Designing a nanobody against ribonuclease P protein component 4

The site on this archaeal protein, ribonuclease P protein component 4, poses a problem of mixed chemistry. Acidic and basic side chains lie close together across helices, loops and strands, with a little nonpolar surface among them. A binder has to cover that surface and repay the cost of stripping water from the charges around it. All structures and effects described here are model predictions, untested by experiment.

Target sequence: MSQKLAEERIRILFEEAEKRPQYAERYLKLAEKIGMRTEISIPRDLEKKYCSECYTVLRPGDNCKVRINSKNKIVEYKCLECGNTARHGYQ

Starting nanobody: EVQLVESGGGLVQAGGSLGLSCSASGLTARIFKSGWYRQAPGKQREFVARINYDGRTSYADTVKGRFTISRDNAKNTVYLQMNSLKPEDTAVYYCSSYDENFNEYWGQGTLVTVSS

Co-folded model of the target and the binder:
């Protein structure tokens, strides 16, 4: 599978995970497995959409608390399902 | 059978440094992601650091800037370099790994004691 096709498949799996939260863990794990086998990273825009600990689609205001740390120019995404906090730079 | 074995623990003075390693044996599938966790006496196990298959890393707030996770895929070994150690870092440190089929493995732990 080419890396271009792999990225397309990863994006489709993220779309399906958003549409069908009950299957999200399966789709997101498959997306990561495709990335590992084809040696590509999950795209950075998709990294903030899910919890990589419990494989939940993050919906700020619902299952995810978002905090801005303006001193360090980061956004913190706390998954309320498992308590993991991810940090992403903003600009 | 898959076994993770931590090593490198010991006694170190505050402000010092210590390197931990975690070697995997018996693997039949590639390691997908690895992490370090720690448990102080009387406390719940807490996340310390993680490294994904693509080399992206994440750290707990309490260790960011002081600890560095790294990996040598050829040796199936994960490392945790701990600098600027504090007494609060005293704990049993456990490594964990997931293989490409999402089987989870844990080591038995290695004790790190930081004296003031």
């Amino acid at each position: 599978m080419s890396q271009k096709l792999a990225e397309e498949r990863i994006r489709i799996l993220f779309e399906e995970a958003e549409k069908r939260p009950q299957y999200a863990e399966r789709y997101l794990k498959l997306a990561e497995k495709i990335g590992m086998r084809t040696e590509i990273s999950i795209p950075r825009d998709l990294e903030k959409k899910y919890c990589s600990e419990c494989y939940t689609v993050l919906r700020p205001g619902d299952n995810c608390k978002v905090r801005i740390n303006s001193k360090n120019k980061i956004v913190e995404y706390k998954c309320l399902e498992c308590g993991n906090t991810a940090r992403h730079g903003y600009q | 059978e898959v076994q993770l074995v931590e090593s490198g623990g010991g006694l170190v003075q505050a402000g010092g440094s210590l390197g931990l390693s975690c070697s995997a044996s018996g693997l039949t599938a590639r390691i997908f992601k690895s992490g370090w966790y720690r448990q102080a006496p009387g406390k719940q196990r807490e996340f310390v650091a993680r490294i994904n298959y693509d080399g992206r890393t994440s750290y707990a707030d309490t260790v960011k800037g002081r600890f560095t996770i790294s990996r040598d895929n050829a040796k199936n070994t994960v490392y945790l370099q701990m600098n600027s150690l504090k007494p609060e870092d005293t704990a049993v440190y456990y490594c964990s790994s997931y293989d490409e089929n999402f089987n989870e493995y844990w080591g038995q732990g290695t004790l790190v004691t930081v004296s003031s």

Numbering runs sequentially along each chain, without an antibody scheme. Mutations are always in the binder, and target residues are marked as such. Each step is made on the baseline, the best design so far, and compared with it.

Step 1 is R56Y/E100Y. What this variant does to predicted binding, relative to the baseline, is reduce it sharply. In CDR2, R56 forms a salt bridge with target E47 and a hydrogen bond to the backbone of target I42, while E100 in CDR3 rests against target M36. The variant cannot be placed reliably, but losing the salt bridge is a plausible cost.

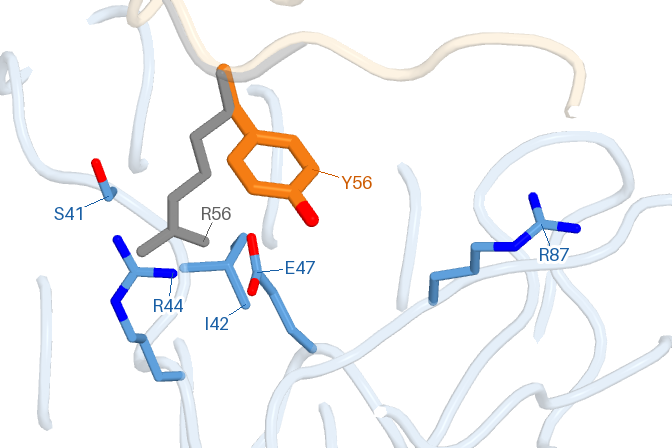
R56Y, laid onto the earlier design's pose near target I42, R44 and E47, with the old side chain gray, the new one orange and target residues blue. Only one of the repeated predictions is pictured each time, with dashes for its possible hydrogen bonds; a bond that most other predictions lack is treated as absent in the text.

Step 2 is F32R/F102I. Predicted affinity goes far down. F32 in CDR1 lies against target E32 and M36, and F102 in CDR3 against target K29 and Y55. No dependable pose emerges, though giving up both rings probably sacrifices nonpolar contact.

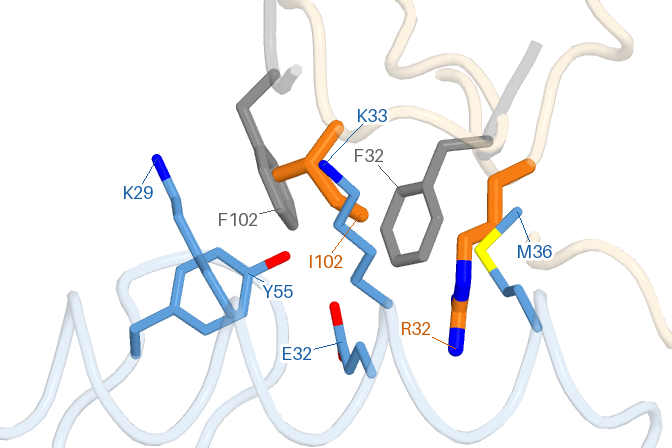
F32R/F102I beside target K29, E32, M36 and Y55.

Step 3, F32N/R56Y, appears in the model to compromise binding. The pose is again uncertain. Asparagine is presumably a poor neighbor for target M36, and tyrosine offers target E47 no positive charge. The starting design remains the baseline.

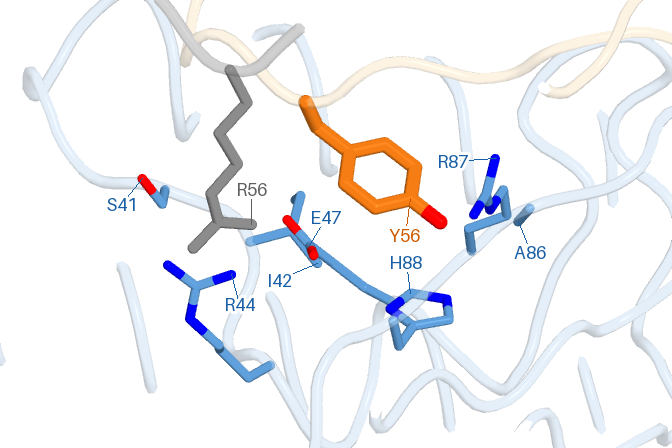
R56Y near target I42, R44 and E47.

Step 4 is S58D/Y98R. One would expect this variant to bind the target far more tightly than the baseline. Neither original residue has a lasting contact. Now D58 in CDR2 forms a salt bridge with target R87, while R98 in CDR3 forms one with target E53 and hydrogen bonds to the backbone of target S52 and E53. Putting complementary charges at idle positions likely explains the gain, though their shares cannot be separated. Both mutations enter the baseline.

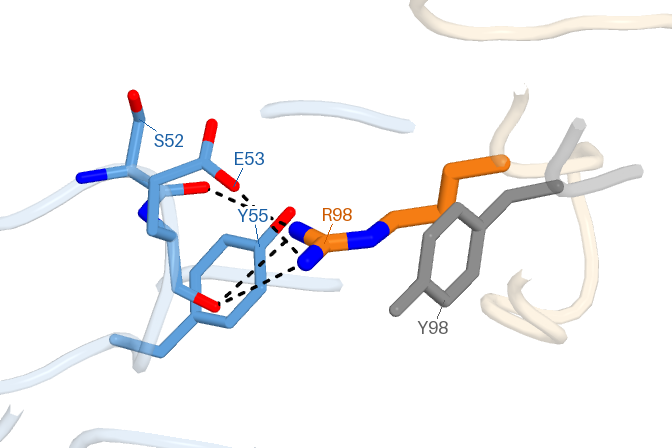
Y98R beside target S52, E53 and Y55.

Step 5 is R50L/F102W, and what it does to predicted binding is weaken it. R50 in CDR2 pairs with target E53 and hydrogen bonds to target N84, and leucine does neither. W102 adds contact with target K33 and a hydrogen bond to target Y55, apparently too little to compensate.

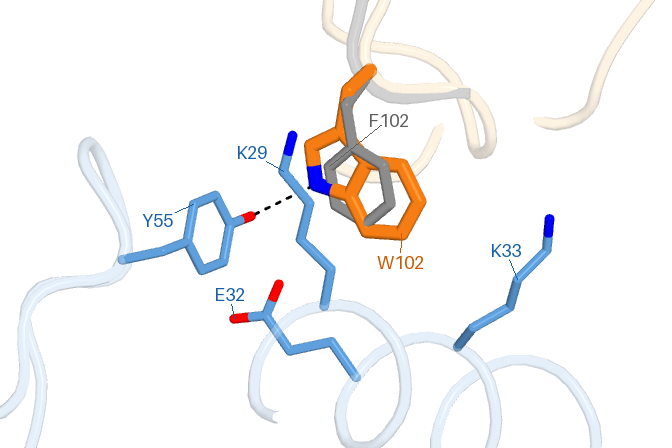
F102W beside target K29, K33 and Y55.

Step 6 is Y53M/Y59N. Its effect on modelled binding is a steep reduction. Y53 in CDR2 covers target G35 and M36 and hydrogen bonds to the backbone of target I40, whereas methionine keeps only the contact with target M36. Position 59 merely grazes target R87 before and after, so suspicion falls mainly on the lost ring.

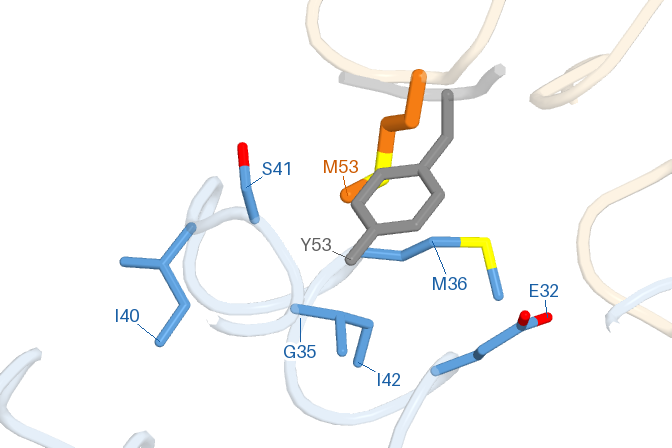
Y53M near target G35, M36 and I40.

Step 7 is Y53L/R56N, for which predicted affinity goes down. Neither new side chain stays in contact with the target. Leucine has no hydroxyl to offer the backbone, and asparagine is probably too short, as well as uncharged, to replace arginine at target E47.

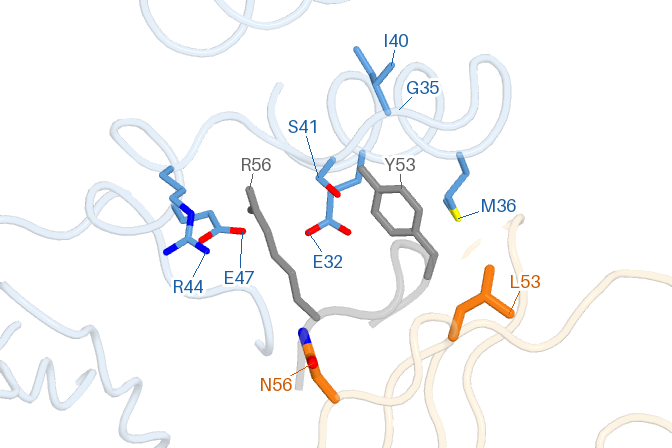
Y53L/R56N near target M36, I40 and E47.

Step 8, F32V/D54N, appears to compromise predicted binding. Valine still touches target M36 but no longer target E32. In CDR2, N54 keeps the aspartate's hydrogen bond to target S41 but loses its close fit there. R56 also lets go of the target backbone, and E100 loses a salt bridge to target R37, so the cost may be spread widely.

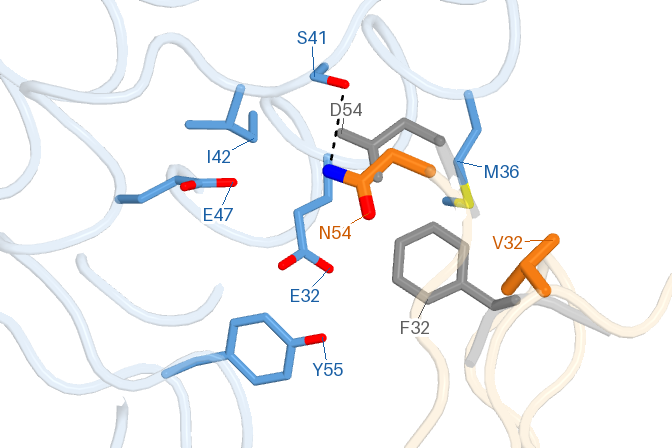
F32V/D54N near target E32, M36 and S41.

Step 9 is F32I/F102L. One would expect it to bind more weakly than the baseline. I32 retains the old contacts and adds target K33, but L102 touches only target K29, giving up target Y55. R98 also loses its bonds to target E53. These losses seem to outweigh the new contacts.

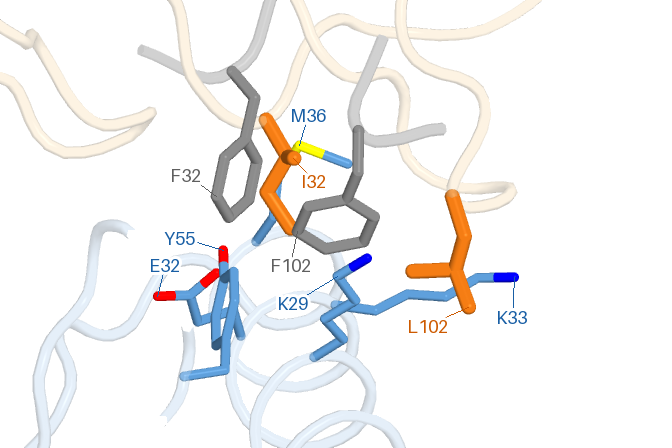
F32I/F102L beside target K29, K33, M36 and Y55.

Step 10 is R56W/E100R. What it does to computed binding is weaken it greatly. Tryptophan only brushes target R44 and R87, abandoning the bonds to target E47 and I42. R100 still lies against target M36 but cannot pair with target R37. Losing salt bridges at both positions is the likely reason.

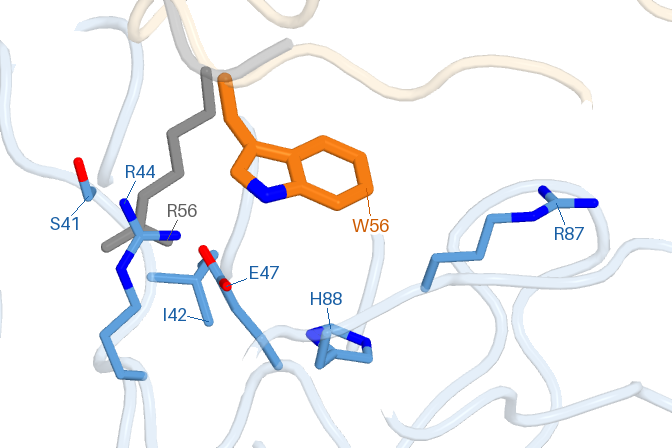
R56W near target R44, E47 and R87.

Step 11 is R56K/R98G, and relative to the baseline it reduces predicted binding. Lysine preserves the salt bridge to target E47 but not the hydrogen bond to target I42, while glycine loses everything R98 provided. Arginine's broad guanidinium group can serve several partners at once, which may matter at both positions.

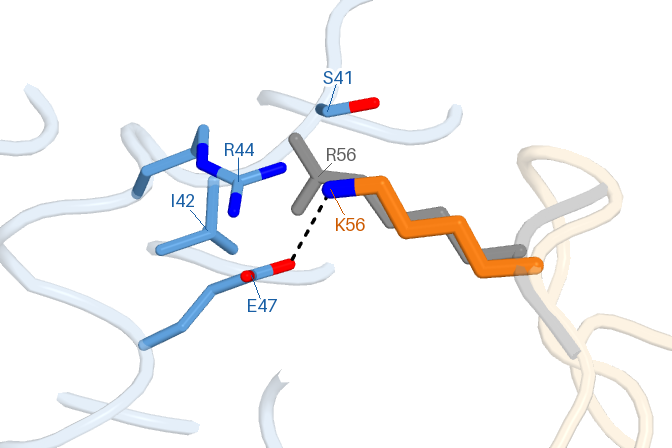
R56K beside target I42, R44 and E47.

Step 12 is F32R/Y53I. Predicted affinity drops steeply. Both original rings lie on target M36, and without them the model finds no trustworthy pose. A charge beside this nonpolar patch and the loss of the tyrosine's hydrogen bond could each contribute.

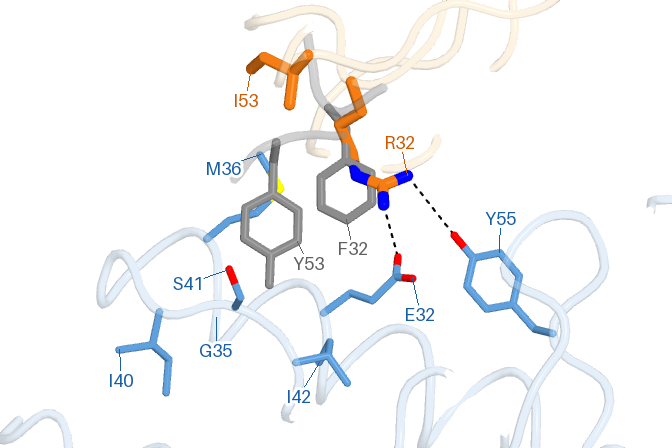
F32R/Y53I near target G35, M36 and I40.

Step 13, F32Y/K33Y, appears in the model to compromise binding severely. The binder's K33, in CDR1, forms a salt bridge with target E32 and hydrogen bonds to target S52 and Y55. A bulky, neutral ring probably cannot reproduce that network, but the variant's placement is too uncertain to tell.

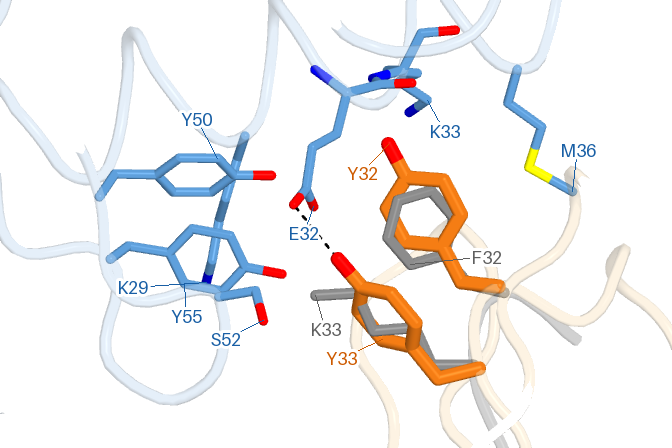
F32Y/K33Y near target E32, M36, S52 and Y55.

Step 14 is Y53D/R98K. One would expect much weaker binding than with the baseline. Aspartate only skims target M36. Lysine, although still positive, loses the salt bridge to target E53 and the backbone hydrogen bonds, which suggests that position 98 needs arginine's shape as well as its charge.

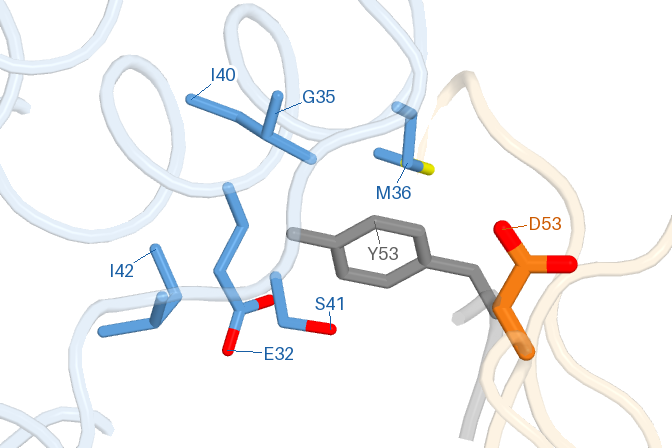
Y53D near target G35, M36 and I40.

Step 15 is R50L/Y53D, and it weakens predicted binding heavily. No reliable pose results. The chemistry looks mismatched at both positions, with a nonpolar group facing target E53 and a charged one facing target G35 and M36.

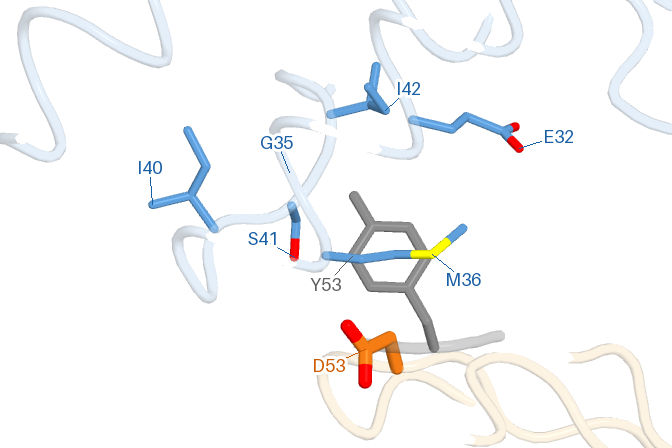
Y53D beside target G35, M36 and I42.

Step 16 is R50K/F102L. What this variant does to modelled binding is cut it sharply. K50 keeps the salt bridge to target E53 and trades a hydrogen bond with target N84 for one with target S52. L102 again loses target Y55. These modest changes do not fully explain so large a drop.

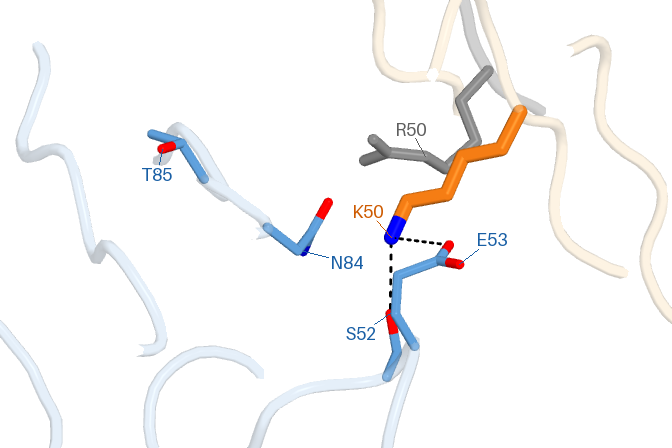
R50K near target S52, E53 and N84.

Step 17 is F32L/Y53W. Predicted affinity goes up. Leucine keeps only the contact with target M36, but tryptophan spreads over target E32, G35, M36 and I42 and retains the hydrogen bond to the backbone of target I40. Like tyrosine, it offers a flat ring with a hydrogen bond donor, which seems to suit a surface left open by glycine. R30 in CDR1 also gains a salt bridge to target E39. Both mutations are carried forward.

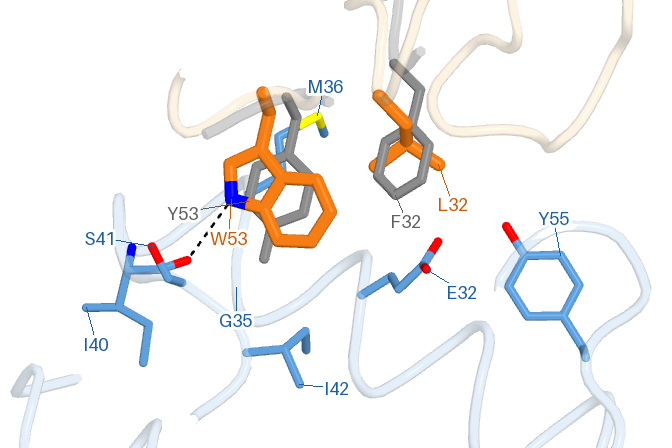
F32L/Y53W beside target E32, G35, M36, I40 and I42.

Step 18, R30G/W53Y, appears to boost predicted binding. Glycine gives up the salt bridge to target E39 and most contact with target M36, while the restored tyrosine covers less surface but keeps its backbone hydrogen bond. The binder's K33 switches from target E32 to target E53, and F102 gains contact with target K33. The contacts do not clearly explain the improvement, although glycine may let CDR1 settle differently. This variant becomes the baseline.

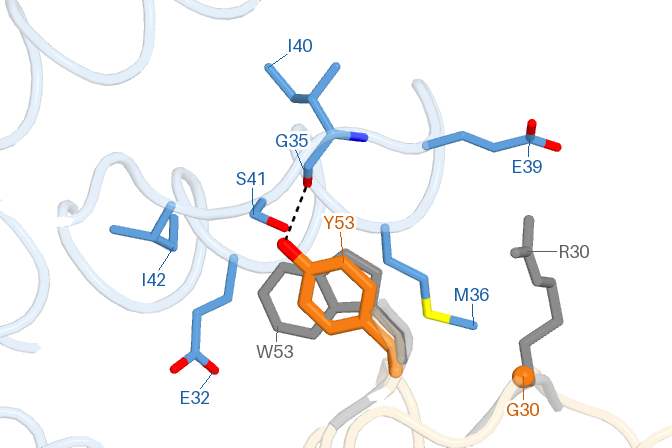
R30G/W53Y near target G35, M36, E39 and I40.

The best design overall therefore carries R30G/F32L/S58D/Y98R, with tyrosine back at position 53. It has a confidently modelled interface and is predicted to bind far better than the start.

Final nanobody: EVQLVESGGGLVQAGGSLGLSCSASGLTAGILKSGWYRQAPGKQREFVARINYDGRTDYADTVKGRFTISRDNAKNTVYLQMNSLKPEDTAVYYCSSRDENFNEYWGQGTLVTVSS

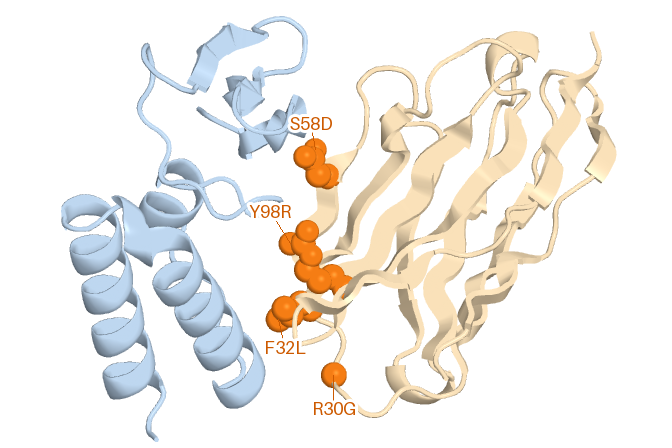
The whole final complex, with the target pale blue, the binder pale orange and side chains that differ from the start as orange spheres.

The predictions favor a binder that surrounds a small nonpolar patch with matched charges. Over target G35 and M36, they favor tyrosine or tryptophan at position 53, bonded to the backbone of target I40, with leucine alongside at position 32. F102 covers target K29, K33 and Y55. The binder's K33, R50 and R98 converge on target E53, R56 reaches target E47 and the backbone of target I42, and D54 meets target S41. On the acidic side, D58 and framework D61 pair with target R87, and E100 with target R37. Position 30 appears to need no side chain.

The changes to avoid, remembering that mutations were tried only in pairs, are aliphatic or acidic residues at position 53, polar ones at position 32, and replacements for the binder's K33 or F102. The arginines at 50, 56 and 98 are best kept too, since even the variants carrying lysine there are predicted to bind more weakly.